# A minibinder for a Menderavirus DNA helicase

## The starting design

The starting design is a 90-residue minibinder set against a DNA helicase from Menderavirus, possibly a single domain of that protein.

Target: MQERYDTFAEIADAAFGSILDFVESDKAKEVRKYLPRGQFVRDYATLRLNLGRQTGKTEWIVNNAARSDIVIVATQAQVEELTQRFKEKDYPVPYILKAESVQYRFRGQRDLDKIGETIFVDDASYLDQAKLNAAINEIAIHIKPDHIVFLG

Starting binder: MSSSSSSSSDERRRRRRRRLRRGVTVDALPSELQRAARRIAARRGFADVRVTVEELAPDEPVSSSPDGIQVEVYLGGRRILFTITFFPSS

Predicted structure:
Amino acid sequence: MQERYDTFAEIADAAFGSILDFVESDKAKEVRKYLPRGQFVRDYATLRLNLGRQTGKTEWIVNNAARSDIVIVATQAQVEELTQRFKEKDYPVPYILKAESVQYRFRGQRDLDKIGETIFVDDASYLDQAKLNAAINEIAIHIKPDHIVFLG
Amino acid sequence: MSSSSSSSSDERRRRRRRRLRRGVTVDALPSELQRAARRIAARRGFADVRVTVEELAPDEPVSSSPDGIQVEVYLGGRRILFTITFFPSS
């Protein structure tokens, strides 16, 4: 597991680093003046990692998600399993939510600048482009992310 | 296994994120991915590795690659697909 994780994490880290670097750039700040948040993230700051099964993508999330980040999963069982993995490593647990919970978890809050800077979507391999775009737009209505990472 | 250890771990992750922001630009991403792929191939004993880079139209479908790892990036107003294929030693 550790050797396999180290083997594929380098690819994920390089791609994620490019998104992080771009979001902080002067060009990105200029573009953001003129675009809705959802459109900016969709067109300028989205990463889709299709690393295959058993490549350690969930472990990569555990090693990269900070307390203020959001991790979206499909089922309550996955919420509980992922929470336990953070706890086993003695890591702060991020906001781990089912997709349907996003709109209610932060309801009534318009300015969440310190929550959801990065949103990780686990098990996203089956989303076509239209569903992916819709998911990004829905997330951006409720949260102000800088970038989104789909792992599939 | 203490609360202070948890705080230290969170700071370590924040520092990791800052290190990941070390100036990998959109134009440099193909080279960075190719370099990472070559390190993996050498470490795992693959005979070769190929990185294919395609810029895609916004609505262009992506063909699945049964033997490759696909990284799709929407970055800087561009949609870029990287396909990384490892070839066994024999």

All structures and binding outcomes here come from prediction rather than measurement.

The binder's second strand pairs with a target strand: Q70, E72 and Y74 make backbone hydrogen bonds to target N50, R48, T46 and A45. Binder I69, V71, L75 and I84 add nonpolar packing. On the binder's first helix, L20 rests against target D13 and F16, while R16 and R17 form salt bridges with target D13 and D69. On its second helix, I40 touches target T7 and I11, and R39 and R43 pair with target E10.

## Variant 1: G23A

Relative to the running best, for now the starting design, G23A makes the predicted interaction neither stronger nor weaker. The loop glycine only grazes target D21, and alanine keeps no lasting contact, so an added methyl group seems tolerated.

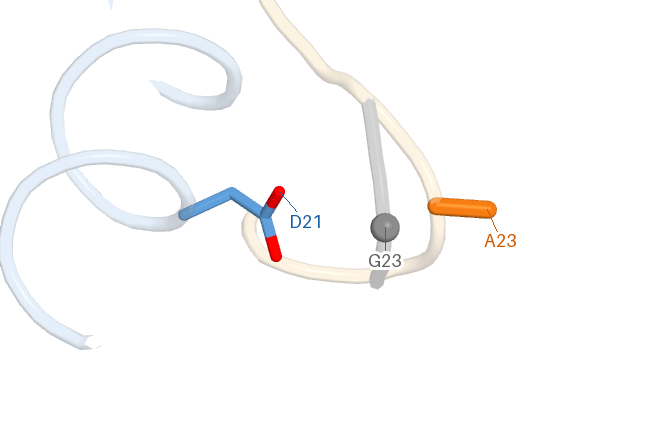
G23A beside target D21, with the old residue in gray, the new one in orange and the target in blue. These views use one predicted model apiece and draw its polar contacts as dashes; the discussion ignores those that don't recur across predictions.

## Variant 2: V24S and Y74D

By the model's reckoning, the V24S, Y74D variant binds about as well as the running best. Loop residue 24 trades packing on target S18 for a backbone hydrogen bond to target D21. Binder D74 loses the tyrosine's hydrogen bond to target Q129 but keeps the strand pairing, which needs no aromatic ring. The separate effects are unresolved.

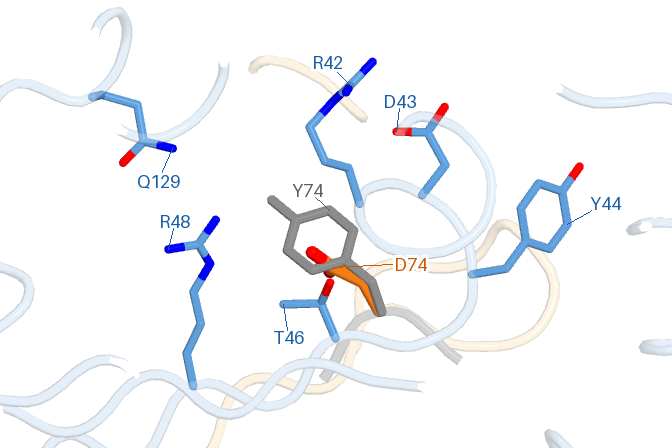
Y74D with target R42, D43, Y44, T46, R48 and Q129.

## Variant 3: E72Q

E72Q leaves the modelled association essentially unaltered. Like the glutamate, glutamine lies against target R48 and bonds to it backbone to backbone. Neither contact requires a negative charge, which may explain the indifference.

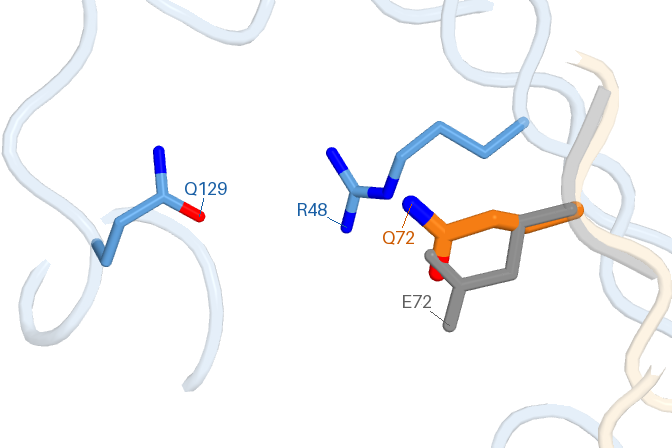
E72Q with target R48 and Q129.

## Variant 4: L29E

Applied to this binder, L29E is predicted to be neutral for binding. The second-helix leucine rests on target S18, whereas glutamate finds no stable partner. Elsewhere, binder R44 gains a salt bridge to target E10. The leucine's contact appears dispensable.

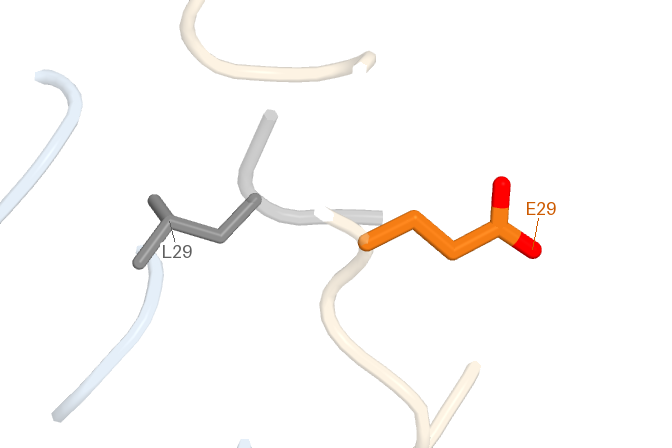
L29E, with the old binder laid onto the new pose and no target residue near enough to draw.

## Variant 5: L33D

Relative to the running best, L33D makes the predicted interaction much weaker. This second-helix leucine only brushes target I11, A14 and A15, yet with aspartate the model cannot place the binder reliably. A charge facing that nonpolar patch is probably costly, and aspartate may also destabilize the binder's helix.

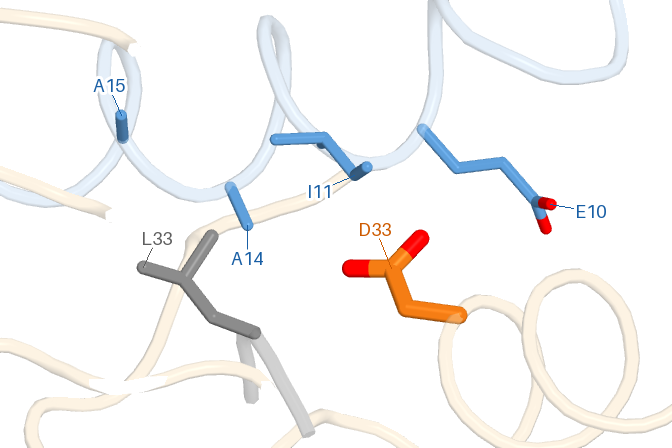
L33D laid onto the earlier pose, with target E10, I11, A14 and A15.

## Variant 6: R39E

By the model's reckoning, the R39E variant is about as good a binder as the running best. Reversing this second-helix charge removes a salt bridge to target E10, and glutamate makes no lasting contact. Binder R43 also pairs with that acid, perhaps making R39 redundant.

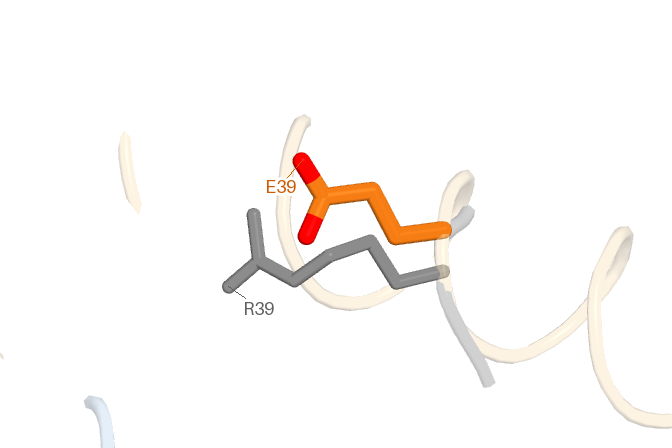
R39E, with the old binder laid onto the new pose and no target residue within drawing range.

## Variant 7: G23E

G23E weakens the computed association, and no dependable pose emerges. The loop glycine lies at the edge of target D21. Since alanine is tolerated, the likelier problem is glutamate's bulk or its repulsion from that aspartate, rather than the loss of glycine.

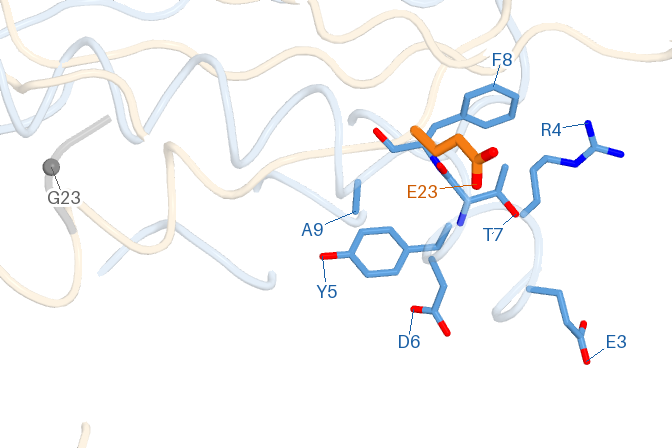
G23E laid onto the earlier pose, with target residues E3 through A9 drawn.

## Variant 8: G23E and I40Q

Together, G23E and I40Q are predicted to be highly detrimental to binding, again leaving the pose uncertain. The setback exceeds that of G23E alone, suggesting that I40Q adds harm. Binder I40 covers target T7 and I11, and a polar amide probably suits that surface poorly.

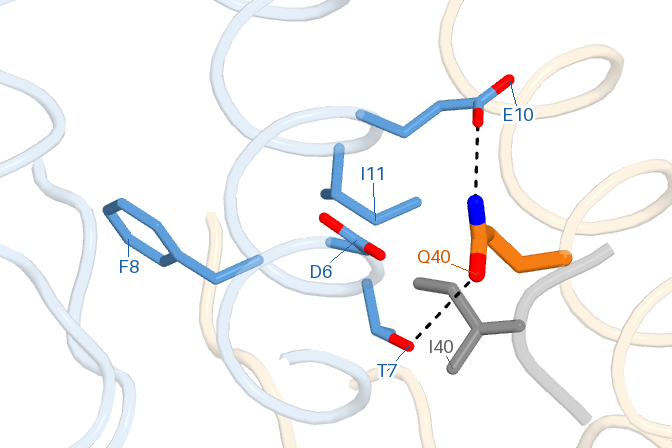
I40Q with target D6, T7, F8, E10 and I11.

## Variant 9: R16H and V71L

Relative to the running best, R16H with V71L makes the predicted interaction neither stronger nor weaker. In the first helix, histidine exchanges arginine's salt bridge with target D13 for packing on target F16. On the strand, leucine keeps valine's contact with target L49 and also reaches target I11. The pose shifts, and binder R17 loses its salt bridge to target D69. Gains and losses may cancel.

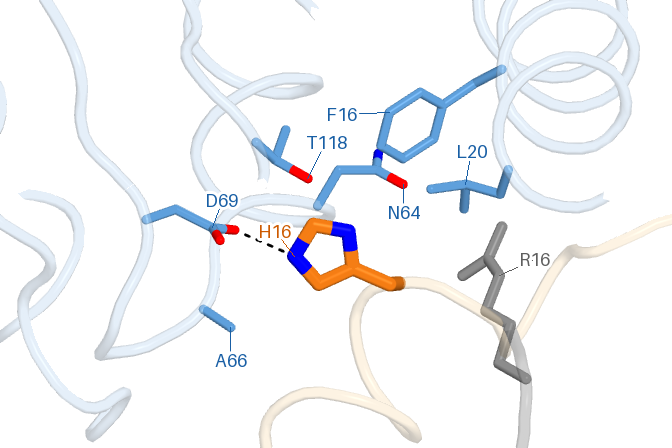
R16H, with the old binder laid onto the new pose, near target F16, L20, N64 and D69.

## Variant 10: R78A and R79D

By the model's reckoning, the R78A, R79D variant is a weaker binder than the running best, with no reliable placement. On the binder's third strand, R78 has no persistent target contact and R79 only skims target Q129. These contacts do not explain the loss, and neither change can be singled out.

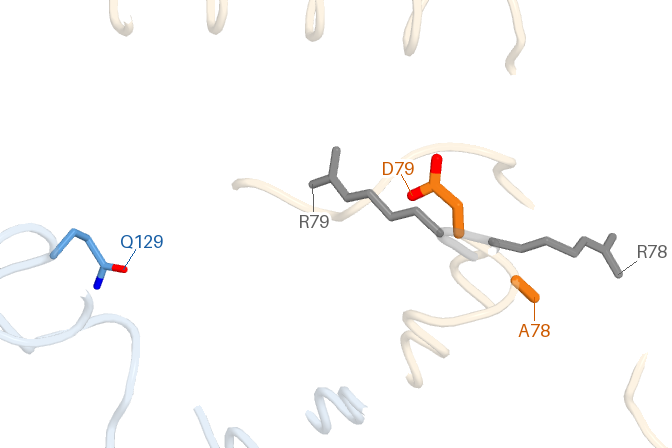
R78A and R79D with target Q129.

## Variant 11: R44L and G77A

R44L with G77A does not appreciably alter the modelled association. In the second helix, residue 44 goes from grazing target T7 to resting on target E3. Loop residue 77, previously just within reach of target D43 and Y44, makes a backbone hydrogen bond to D43. The added contacts bring no evident advantage.

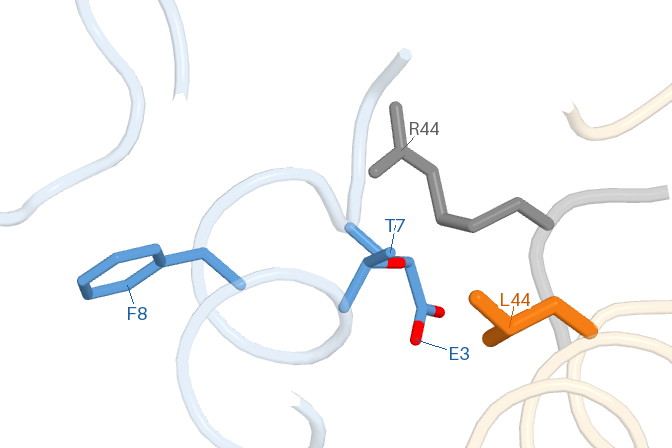
R44L with target E3, T7 and F8.

## Variant 12: E72D and Y74E

Applied together, E72D and Y74E are predicted to be beneficial for binding. Both positions keep their strand pairing, and binder D72 still lies against target R48. Binder E74 replaces the tyrosine's hydrogen bond to target Q129 with a salt bridge to R48. Glutamate may span a gap that the shorter aspartate of variant 2 does not, though neither change is tested alone.

The pose also shifts: binder R12 gains hydrogen bonds to the backbone of target V62 and A65, while binder R17 loses its pairing with target D69. Both changes are carried forward as the new running best.

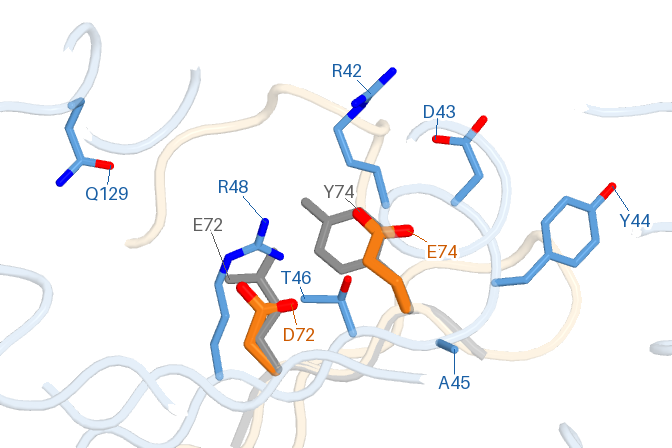
E72D and Y74E with target R42 through T46, R48 and Q129.

## Variant 13: L20Y

Relative to the new running best, L20Y makes the predicted interaction far weaker, and the pose becomes uncertain. The first-helix leucine nestles among target D13, F16 and L20. Tyrosine's larger, rigid ring and polar hydroxyl probably do not fit there.

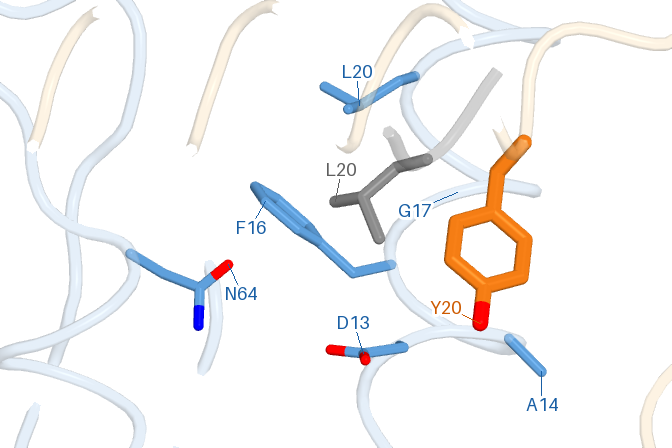
L20Y with target D13, A14, F16, G17, L20 and N64.

## Variant 14: R13E

By the model's reckoning, the R13E variant binds more weakly than the running best. In the current pose, this first-helix arginine forms a salt bridge with target E117. Glutamate holds no steady contact, plausibly because attraction has become repulsion.

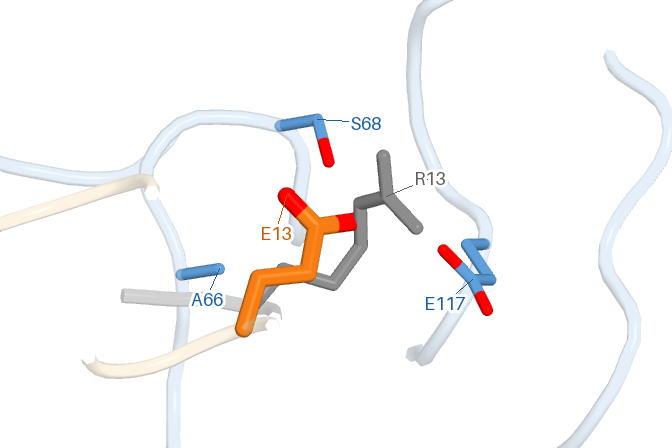
R13E with target A66, S68 and E117.

## Variant 15: A36R

A36R greatly strengthens the computed association. The second-helix alanine now hardly reaches target E10, whereas arginine hydrogen-bonds to that residue's backbone and lies against target A14. Its long chain and polar tip seem to supply both packing and a hydrogen bond donor.

The first helix adjusts too: binder R17 gains packing on target F16 and L20, and binder R12 loses its bonds to the target backbone. A36R joins the running best.

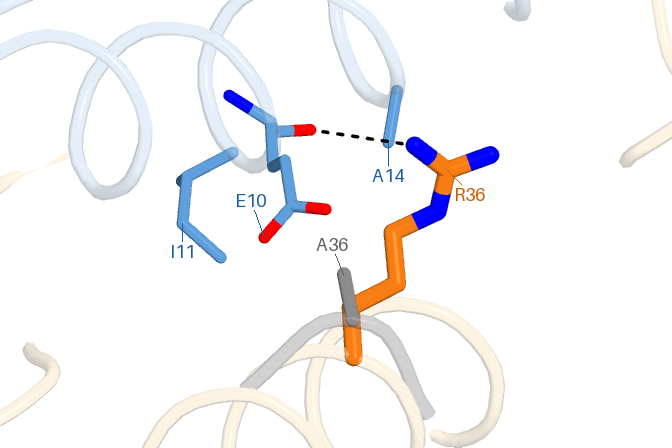
A36R with target E10, I11 and A14.

## Variant 16: V24S

Applied to this binder, V24S is predicted to be strongly detrimental to binding. The loop's backbone hydrogen bond moves from target S18 to target D21. Valine may hold the loop in a shape this pose needs, though the contacts hardly explain so large a loss. The same change is neutral alongside Y74D in variant 2, so its cost seems to depend on context.

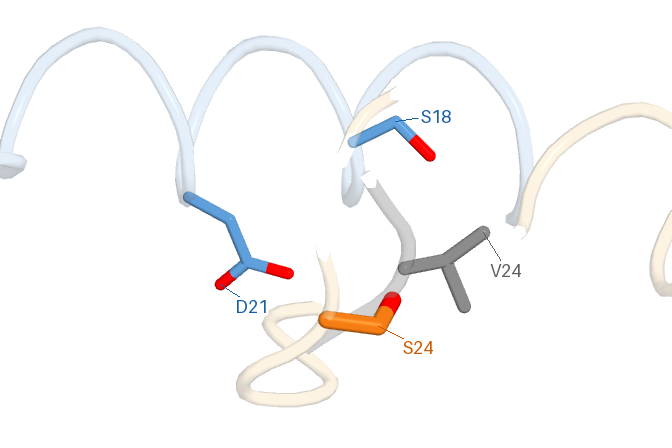
V24S with target S18 and D21.

## The final design

The best design overall is variant 15, carrying A36R, E72D and Y74E. It is predicted to bind far better than the start, with a confidently modelled interface.

Final binder: MSSSSSSSSDERRRRRRRRLRRGVTVDALPSELQRRARRIAARRGFADVRVTVEELAPDEPVSSSPDGIQVDVELGGRRILFTITFFPSS

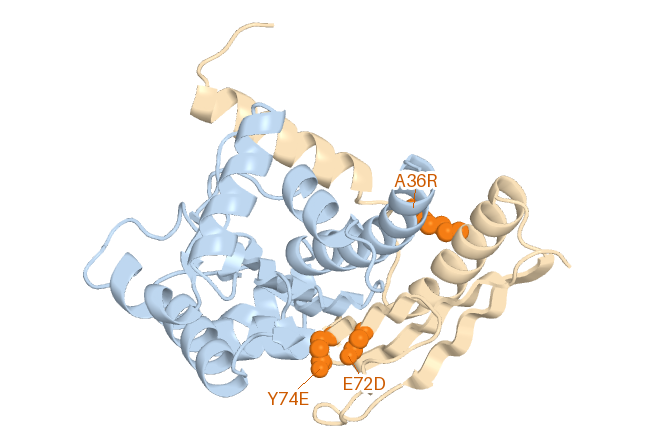
The final complex, with the target in pale blue, the binder in pale orange and the changed side chains as orange spheres.

## What this target wants from a binder

The predictions favor backbone pairing of binder positions 70, 72 and 74 with the target strand from A45 to N50, supported by nonpolar side chains at 69, 71 and 75. D72 and E74 are favored as a pair, although E74's salt bridge to target R48 is absent from the final model and cannot be assumed to explain the gain.

Against the target's helices, they favor leucine at binder positions 20 and 33, probably isoleucine at 40, and arginine at 36, the clearest single improvement. Arginine at 13 and valine at 24 are worth keeping. Binder R17, R21, R43 and R44 meet target acids in the final model, but not every salt bridge matters, as R39E shows.

The predictions argue against tyrosine at binder position 20, aspartate at 33, glutamate at 13 or 23, and R78A combined with R79D. Serine at 24 is disfavored in the final design, so a change tolerated in one background deserves rechecking in another.